# Designing a minibinder against a clostridial CBS domain-containing protein

The target was a CBS domain-containing protein from Clostridia.

Target sequence: MAEPISKIMETDVYTANENDTIADVLKILVDKRTSGLPIINDNREIVGFISDGDIMKFIAKQDPRIIDMTSFITVWYDIESFDQKLEDLLKINVMELATTKAITVDINEAVDDVARVLGKKKIKKVPVEENGKLVGVVSRSNIIRYIVQKHLS

Starting binder sequence: HETEAERQARKRRLYAEIREANRELSELYDENERGKAAGNRDIAFYMRIAMRMQGLFQRIRRLREQAAQ

Predicted complex (target, then binder):
């Protein structure tokens, strides 16, 4: 398939800004019912990716319950409430948690080359760049829909 | 005085340092859990991990303060 990925990509892409807090990200994930966001700068360049899994992983790793010998013995269990941990998490910058080496594809990539990236890397969707700027996203569903439309309709 | 572009570059460097510290914290957490799963009872082993983690938390706090400036 020699057609460019731009023919099948989604262009209505929800994003986070590199200066957003985790609170800002969570609002977008919930409001838009999505599990992850490309992170962009003011020039729309992709600087990272943040997912609900990244946020859940941060919450799950409750470091440290160990401080010093006396406290180690007496407080080696989690006494911080979920609400206290959440309050702190909500204020931190998204770039503290983000994946900054996100896999992307160029807008001029052919559909079959992008399908190989999704399959080989075992990822569900990939951001699309043009001159370093975010212009779209391609999912496995987009590629499957293209195959059906082109070869089975 | 610092331009907005210079301020953003400084913040990106500070956040990169925080991400590196978080990566080391994650490795220390996993090392601690492996020790517990293996039945390691060497107190010095766990104290060394805890002290290194405490230093990293203090470093992250300082980096966050700098990034907020």
């Amino acid at each position: 398939m020699a057609e460019p990925i731009s023919k099948i990509m989604e262009t209505d892409v929800y994003t986070a800004n590199e200066n957003d807090t985790i609170a800002d990200v969570l609002k977008i994930l919930v409001d838009k019912r999505t599990s992850g966001l490309p992170i962009i700068n003011d020039n729309r360049e992709i600087v990272g990716f943040i997912s609900d899994g990244d946020i859940m992983k941060f919450i799950a790793k409750q470091d440290p319950r160990i401080i010093d010998m006396t406290s180690f013995i007496t407080v080696w269990y989690d006494i911080e409430s979920f609400d206290q941990k959440l309050e702190d998490l909500l204020k931190i910058n998204v770039m503290e948690l983000a994946t900054t080496k996100a896999i992307t594809v160029d807008i001029n990539e052919a559909v079959d080359d992008v399908a190989r990236v999704l399959g080989k890397k075992k990822i569900k969707k990939v951001p699309v760049e043009e001159n370093g700027k975010l212009v779209g996203v391609v999912s496995r569903s987009n590629i499957i829909r293209y195959i059906v439309q082109k070869h089975l309709s | 005085h610092e331009t907005e572009a210079e301020r953003q570059a400084r913040k990106r460097r500070l956040y990169a340092e925080i991400r590196e510290a978080n990566r080391e914290l994650s490795e220390l957490y996993d090392e601690n859990e492996r020790g517990k799963a293996a039945g390691n009872r060497d107190i010095a082993f766990y104290m060394r991990i805890a002290m290194r983690m405490q230093g990293l938390f203090q470093r992250i706090r300082r980096l966050r303060e700098q990034a907020a400036q």

All structures and changes in binding described here came from prediction, not measurement.

## Contacts along the two helices

When R12L and I18K were introduced, the prediction was far looser binding than for the parent sequence, meaning the best design up to that point. On binder helix 1, R12 had formed a salt bridge with target E18, and I18 had rested against target E96. The variant could not be placed reliably on the target. Leucine cannot form a salt bridge, which may have contributed, but paired substitutions cannot be judged separately.

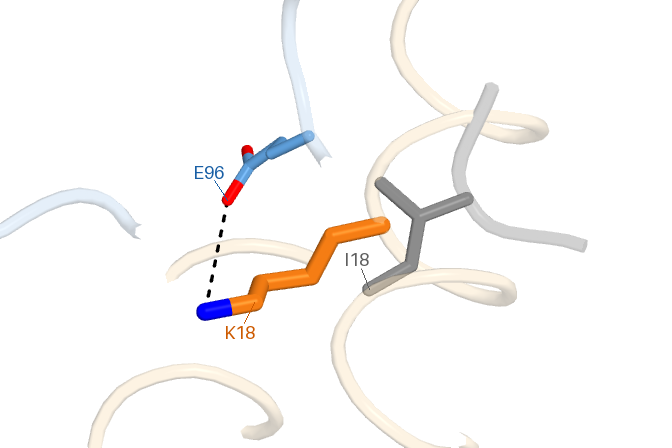
I18K is shown near target E96, with the old side chain in gray, the new one in orange and the target in blue. Only one of the repeated predictions is pictured each time, with dashes for its possible hydrogen bonds; a bond that most other predictions lack is treated as absent in the text.

Relative to the starting design, which remained the parent, N32Y with Q54L was likely detrimental to binding. Binder N32, on helix 1, had grazed target W76, whereas tyrosine found no lasting partner. On helix 2, the new L54 brushed W76 where glutamine had made no stable contact. The binder shifted, bringing its R64 against target I92 but taking its F57 off target D63. The added hydrophobic surface apparently found little to bury itself against.

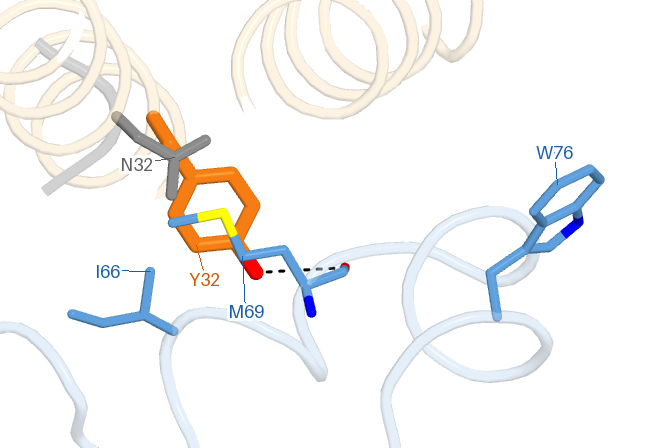
N32Y is shown with target I66, M69 and W76.

For the variant carrying R12I and Y46F, predicted affinity was far lower than the parent's, and no dependable binding arrangement emerged. Binder Y46, on helix 2, had no regular partner, while isoleucine at 12 again removed the charge that paired with target E18. That lost salt bridge was the more obvious suspect.

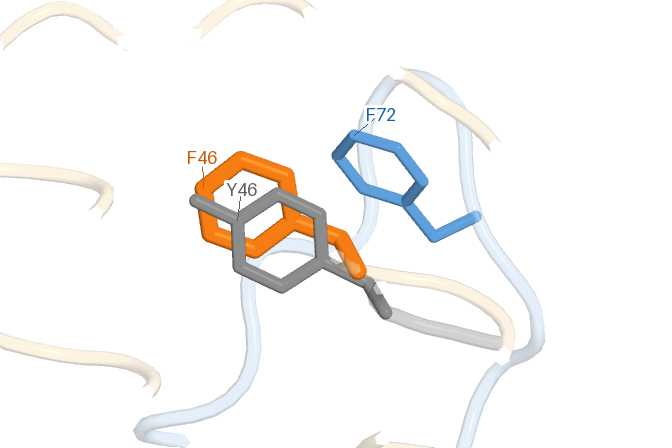
Y46F is shown beside target F72.

R19H with N32T could be thought of as a large downgrade to predicted binding. Binder R19, on helix 1, had hydrogen-bonded to the backbone of target M95 while lying against M95, E96 and T100; binder N32 had only skimmed target W76. The variant's position was uncertain. Arginine combines a long stem for packing with a tip that donates hydrogen bonds, and the shorter histidine probably could not do both in the same way.

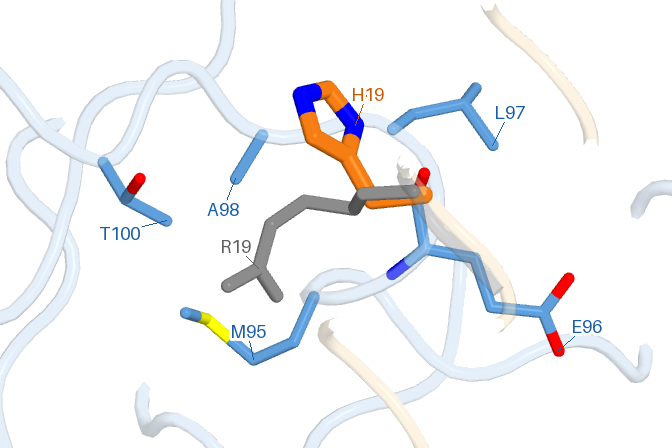
R19H is shown with target M95, E96, L97, A98 and T100, with the variant laid onto the earlier design's pose.

N22K with M53D was thought to leave the binder far less able to bind, and the modelled complex was unreliable. Binder N22, on helix 1, had lightly touched target E96, and M53, on helix 2, had leaned on target P64. Aspartate gave up that nonpolar contact and put a negative charge near target D63, a plausible source of repulsion.

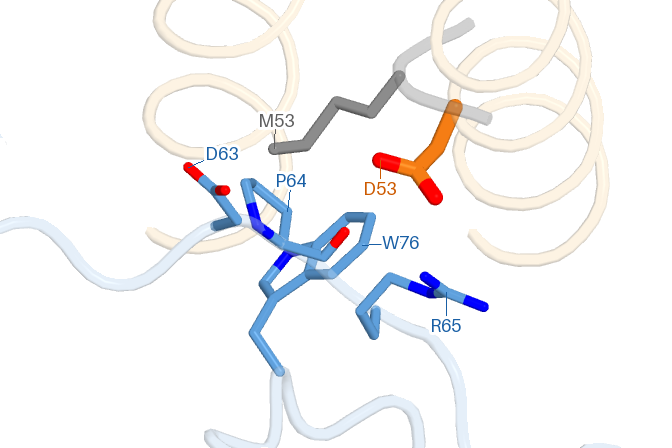
M53D is shown among target D63, P64, R65 and W76.

The variant with Y15L and M47R was predicted to bind better and became the parent sequence. Binder Y15, on helix 1, had covered target N93, M95 and E96; leucine kept N93 and M95 but left E96. Position 47, on helix 2, had no consistent contact as either residue. A compact hydrophobic side chain may have fitted better at 15, although the contacts alone did not explain the gain.

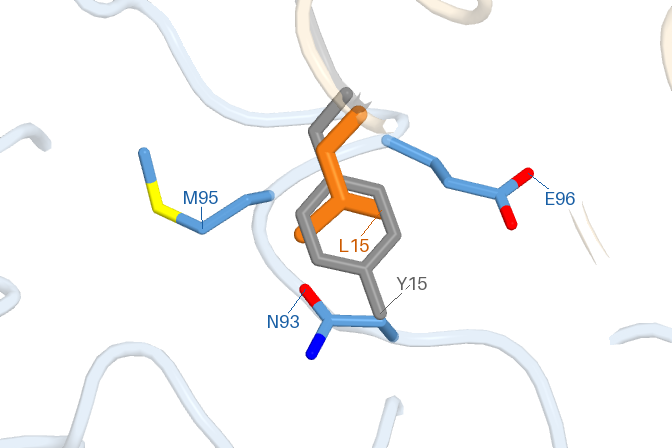
Y15L is shown with target N93, M95 and E96.

## Around the target's D63 loop

With K36R and M53L introduced into this new parent, predicted binding held about steady, and neither was kept. On binder helix 1, R36 gained a salt bridge to target D68 where lysine had been unengaged. Binder M53 by now only brushed target D63 and I66, and leucine lost even that. A new salt bridge was thus no guarantee of improvement, perhaps because exposed charges are already well satisfied by water.

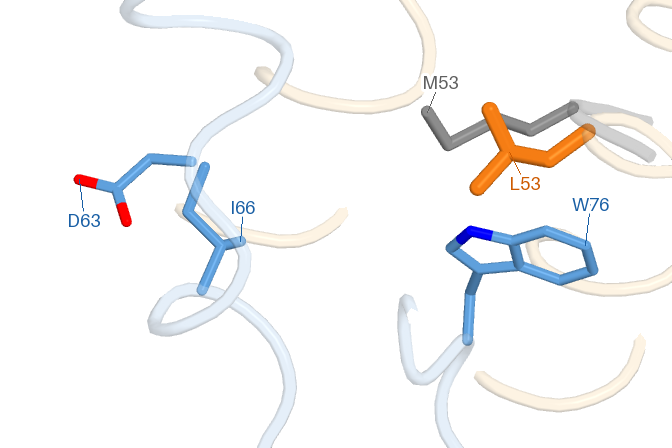
M53L is shown with target D63, I66 and W76.

R12E with F57I was likely very detrimental to binding relative to the parent, and the variant had no trustworthy placement. Glutamate at binder position 12 replaced the attraction to target E18 with a probable repulsion. On binder helix 2, isoleucine removed the ring of F57, which had lain against target D63 and Y77. Either could have mattered.

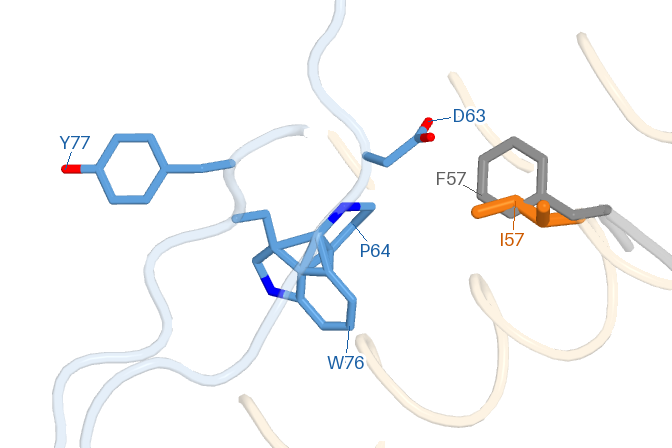
F57I is shown with target D63, P64, W76 and Y77.

Predicted affinity for the I18Y and F57Q variant was far below the parent's. Binder I18 had sat against target E96, and binder F57 against target D63 and Y77, but the new side chains' contacts could not be established. Tyrosine may have been too bulky at 18, and glutamine offered less packing surface at 57.

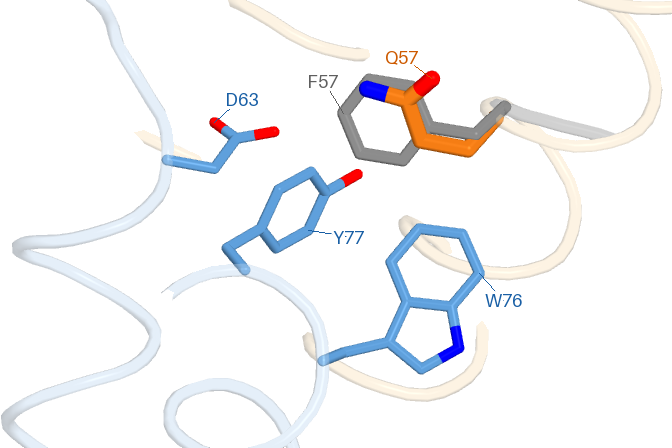
F57Q is shown with target D63, W76 and Y77, with the variant superimposed on the earlier design's pose.

I43P with M53R amounted to an upgrade in predicted binding, and both were carried forward. On binder helix 2, I43 had been without a stable partner in this parent, whereas proline settled against target T70. Proline usually disrupts helices but is often tolerated near their beginning, as here. Binder position 53 traded light contact with target D63 and I66 for light contact with target K61. The new packing or a positive charge near D63 could have helped.

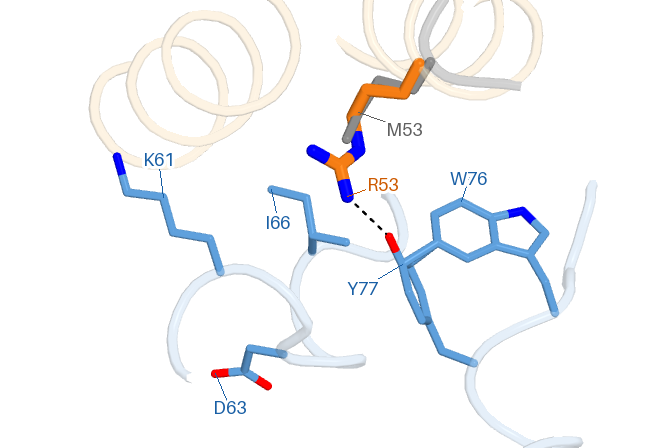
M53R is shown with target K61, D63, I66, W76 and Y77.

## The target's M95 region and the binder's flanking positions

R19K with R47K was thought to leave the binder far less able to bind than the updated parent. Binder R47 had no persistent contact, but R19 still held the backbone of target M95 and lay along M95, E96 and T100. The variant could not be positioned with any certainty. Lysine preserved the charge, suggesting that arginine's reach and flat hydrogen-bonding group might matter at 19.

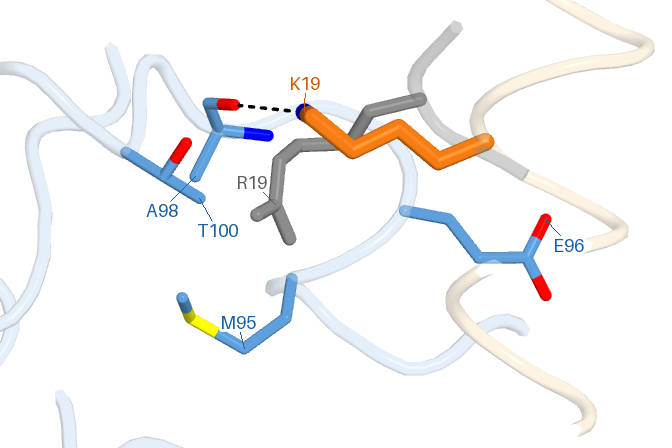
R19K is shown with target M95, E96, A98 and T100.

The R19G and Y46L variant was predicted to bind far worse, again without a credible bound arrangement. Binder Y46 had only grazed target T70. Glycine at 19 removed the whole side chain that had engaged target M95, E96 and T100, and it also tends to destabilize helices, making it the likelier cause.

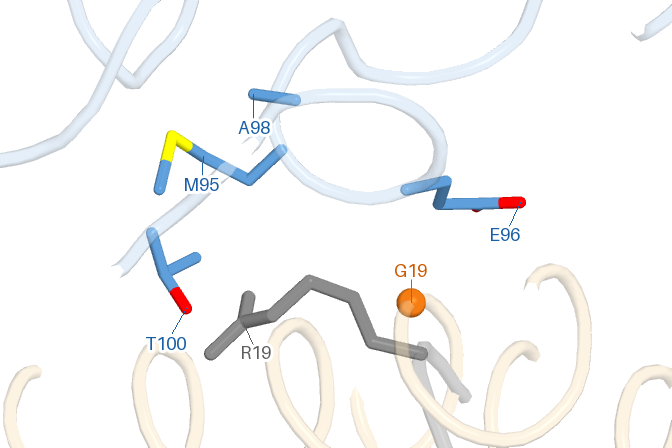
R19G is shown with target M95, E96, A98 and T100.

Introducing Q8S and Y46H gave far looser predicted binding. On binder helix 1, Q8 had hydrogen-bonded to target N19, which serine seemed too short to reach. Histidine at binder position 46 lost the slight contact with target T70. The binder also moved, and its L15 left target M95, suggesting that a hydrogen bond near the helix end can help position residues further along.

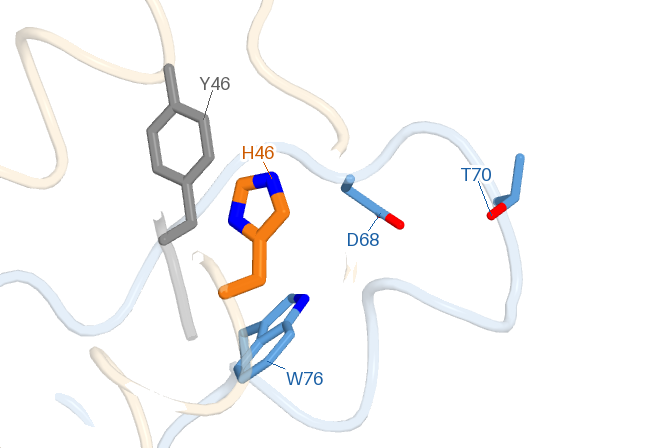
Y46H is shown with target D68, T70 and W76.

Relative to the parent, R19H with R47K was likely highly detrimental to binding. This time histidine could be placed: it lay against target E96 and L97 and hydrogen-bonded to the backbone of A98, giving up arginine's contacts with M95 and T100. Binder position 47 remained unengaged. The replacement contacts were apparently a poor exchange, although R47K was never tested alone.

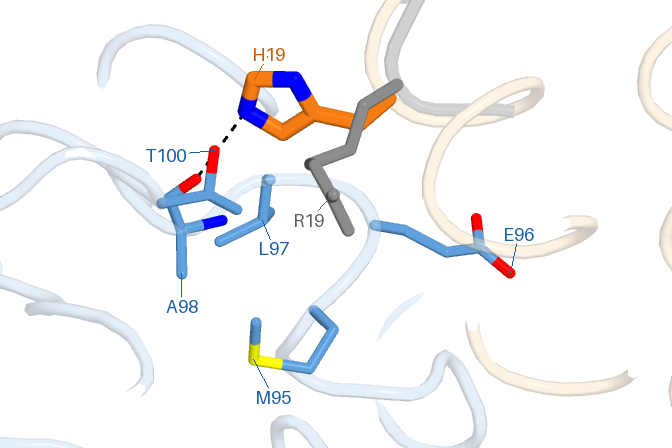
R19H is shown with target M95, E96, L97, A98 and T100.

## Around the target's F58 and K61

The variant combining N22H and F57N had higher predicted affinity and became the parent sequence. Binder N22 had hydrogen-bonded to the backbone of target E96. In a shifted complex, histidine hydrogen-bonded to E96 and also nestled against both that residue and target F58, a dual role suited to a polar aromatic ring. Binder F57 had already lost its regular contacts, and asparagine made none, which may explain why this ring could now be spared. H22 was the more visible contributor, though it was not isolated.

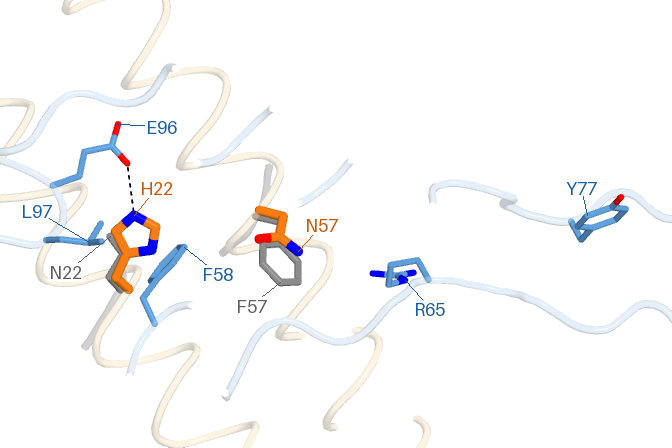
N22H and F57N are shown with target F58, R65, Y77, E96 and L97.

K36V with R47M was best regarded as about neutral for predicted binding, so the parent stood. Binder V36 met target R65 where lysine had no stable partner, and binder R53 gained contact with target P64. Methionine at 47 was as unengaged as arginine. These peripheral contacts seemed to add little.

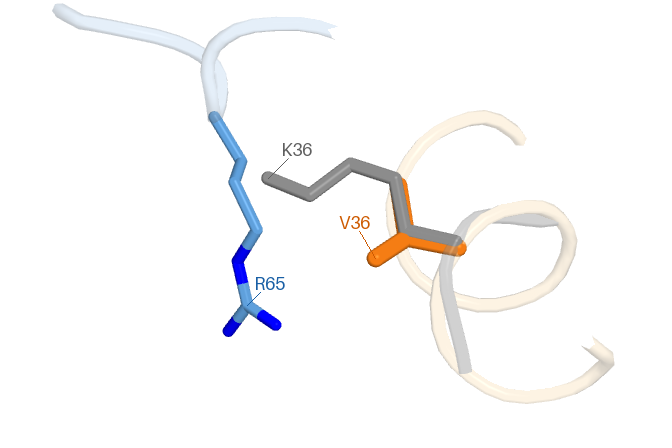
K36V is shown beside target R65, with the old binder laid onto the new pose.

Y29Q with R53M was thought to leave the binder less able to bind, and was not adopted. On binder helix 1, Y29 had lain against target K61; glutamine kept that contact and added a hydrogen bond to the backbone of target Q62. Binder R53 had by now formed a salt bridge with target D63, which methionine exchanged for packing against P64. The binder shifted, its Q54 meeting target I66 and its R64 packing against target E96. However, binder Q8 came away from target E18, and target K61 lost its hydrogen bond from binder S26 and its salt bridge with binder D30. These losses plausibly outweighed the gains.

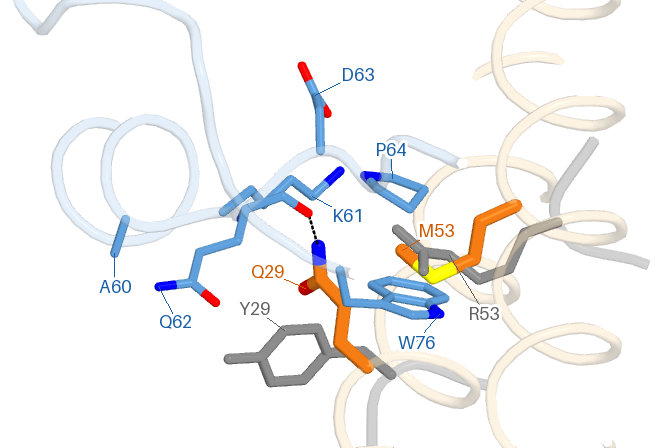
Y29Q and R53M are shown with target A60, K61, Q62, D63, P64 and W76.

## The whole interface

The best design carried Y15L, N22H, I43P, M47R, M53R and F57N. It was predicted to bind far better than the starting design, with a confidently modelled interface.

Final binder sequence: HETEAERQARKRRLLAEIREAHRELSELYDENERGKAAGNRDPAFYRRIAMRRQGLNQRIRRLREQAAQ

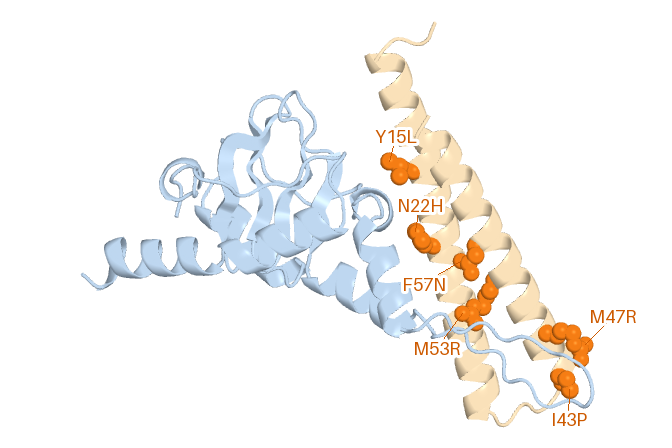
The whole final complex is shown with the target in pale blue, the binder in pale orange and side chains that differ from the start as orange spheres.

The predictions favored an interface carried mainly by binder helix 1. At one end, Q8 and K11 supplied long hydrogen-bond donors for target N19, and R12 a positive charge for target E18. In the middle, medium-sized hydrophobic residues suited positions 15 and 18, against target N93 and E96. Arginine at 19 reached the backbone of target M95 while packing along M95, E96 and T100, and a polar ring at 22 joined target F58 and E96. Further along, binder S26, Y29 and D30 offered target K61 a hydroxyl, an aromatic face and a negative charge. From helix 2, R53 and R64 paired with target D63 and E96.

With the caution that substitutions always came in pairs, the predictions argued against replacing binder R12 or R19, even with lysine at 19, and against shortening Q8, putting lysine or tyrosine at 18, or placing an acid at 53. Extra contacts from position 36 brought no clear benefit. What they favored was keeping the polar anchors of helix 1, packing closely between them, and meeting the target's acidic residues with arginine.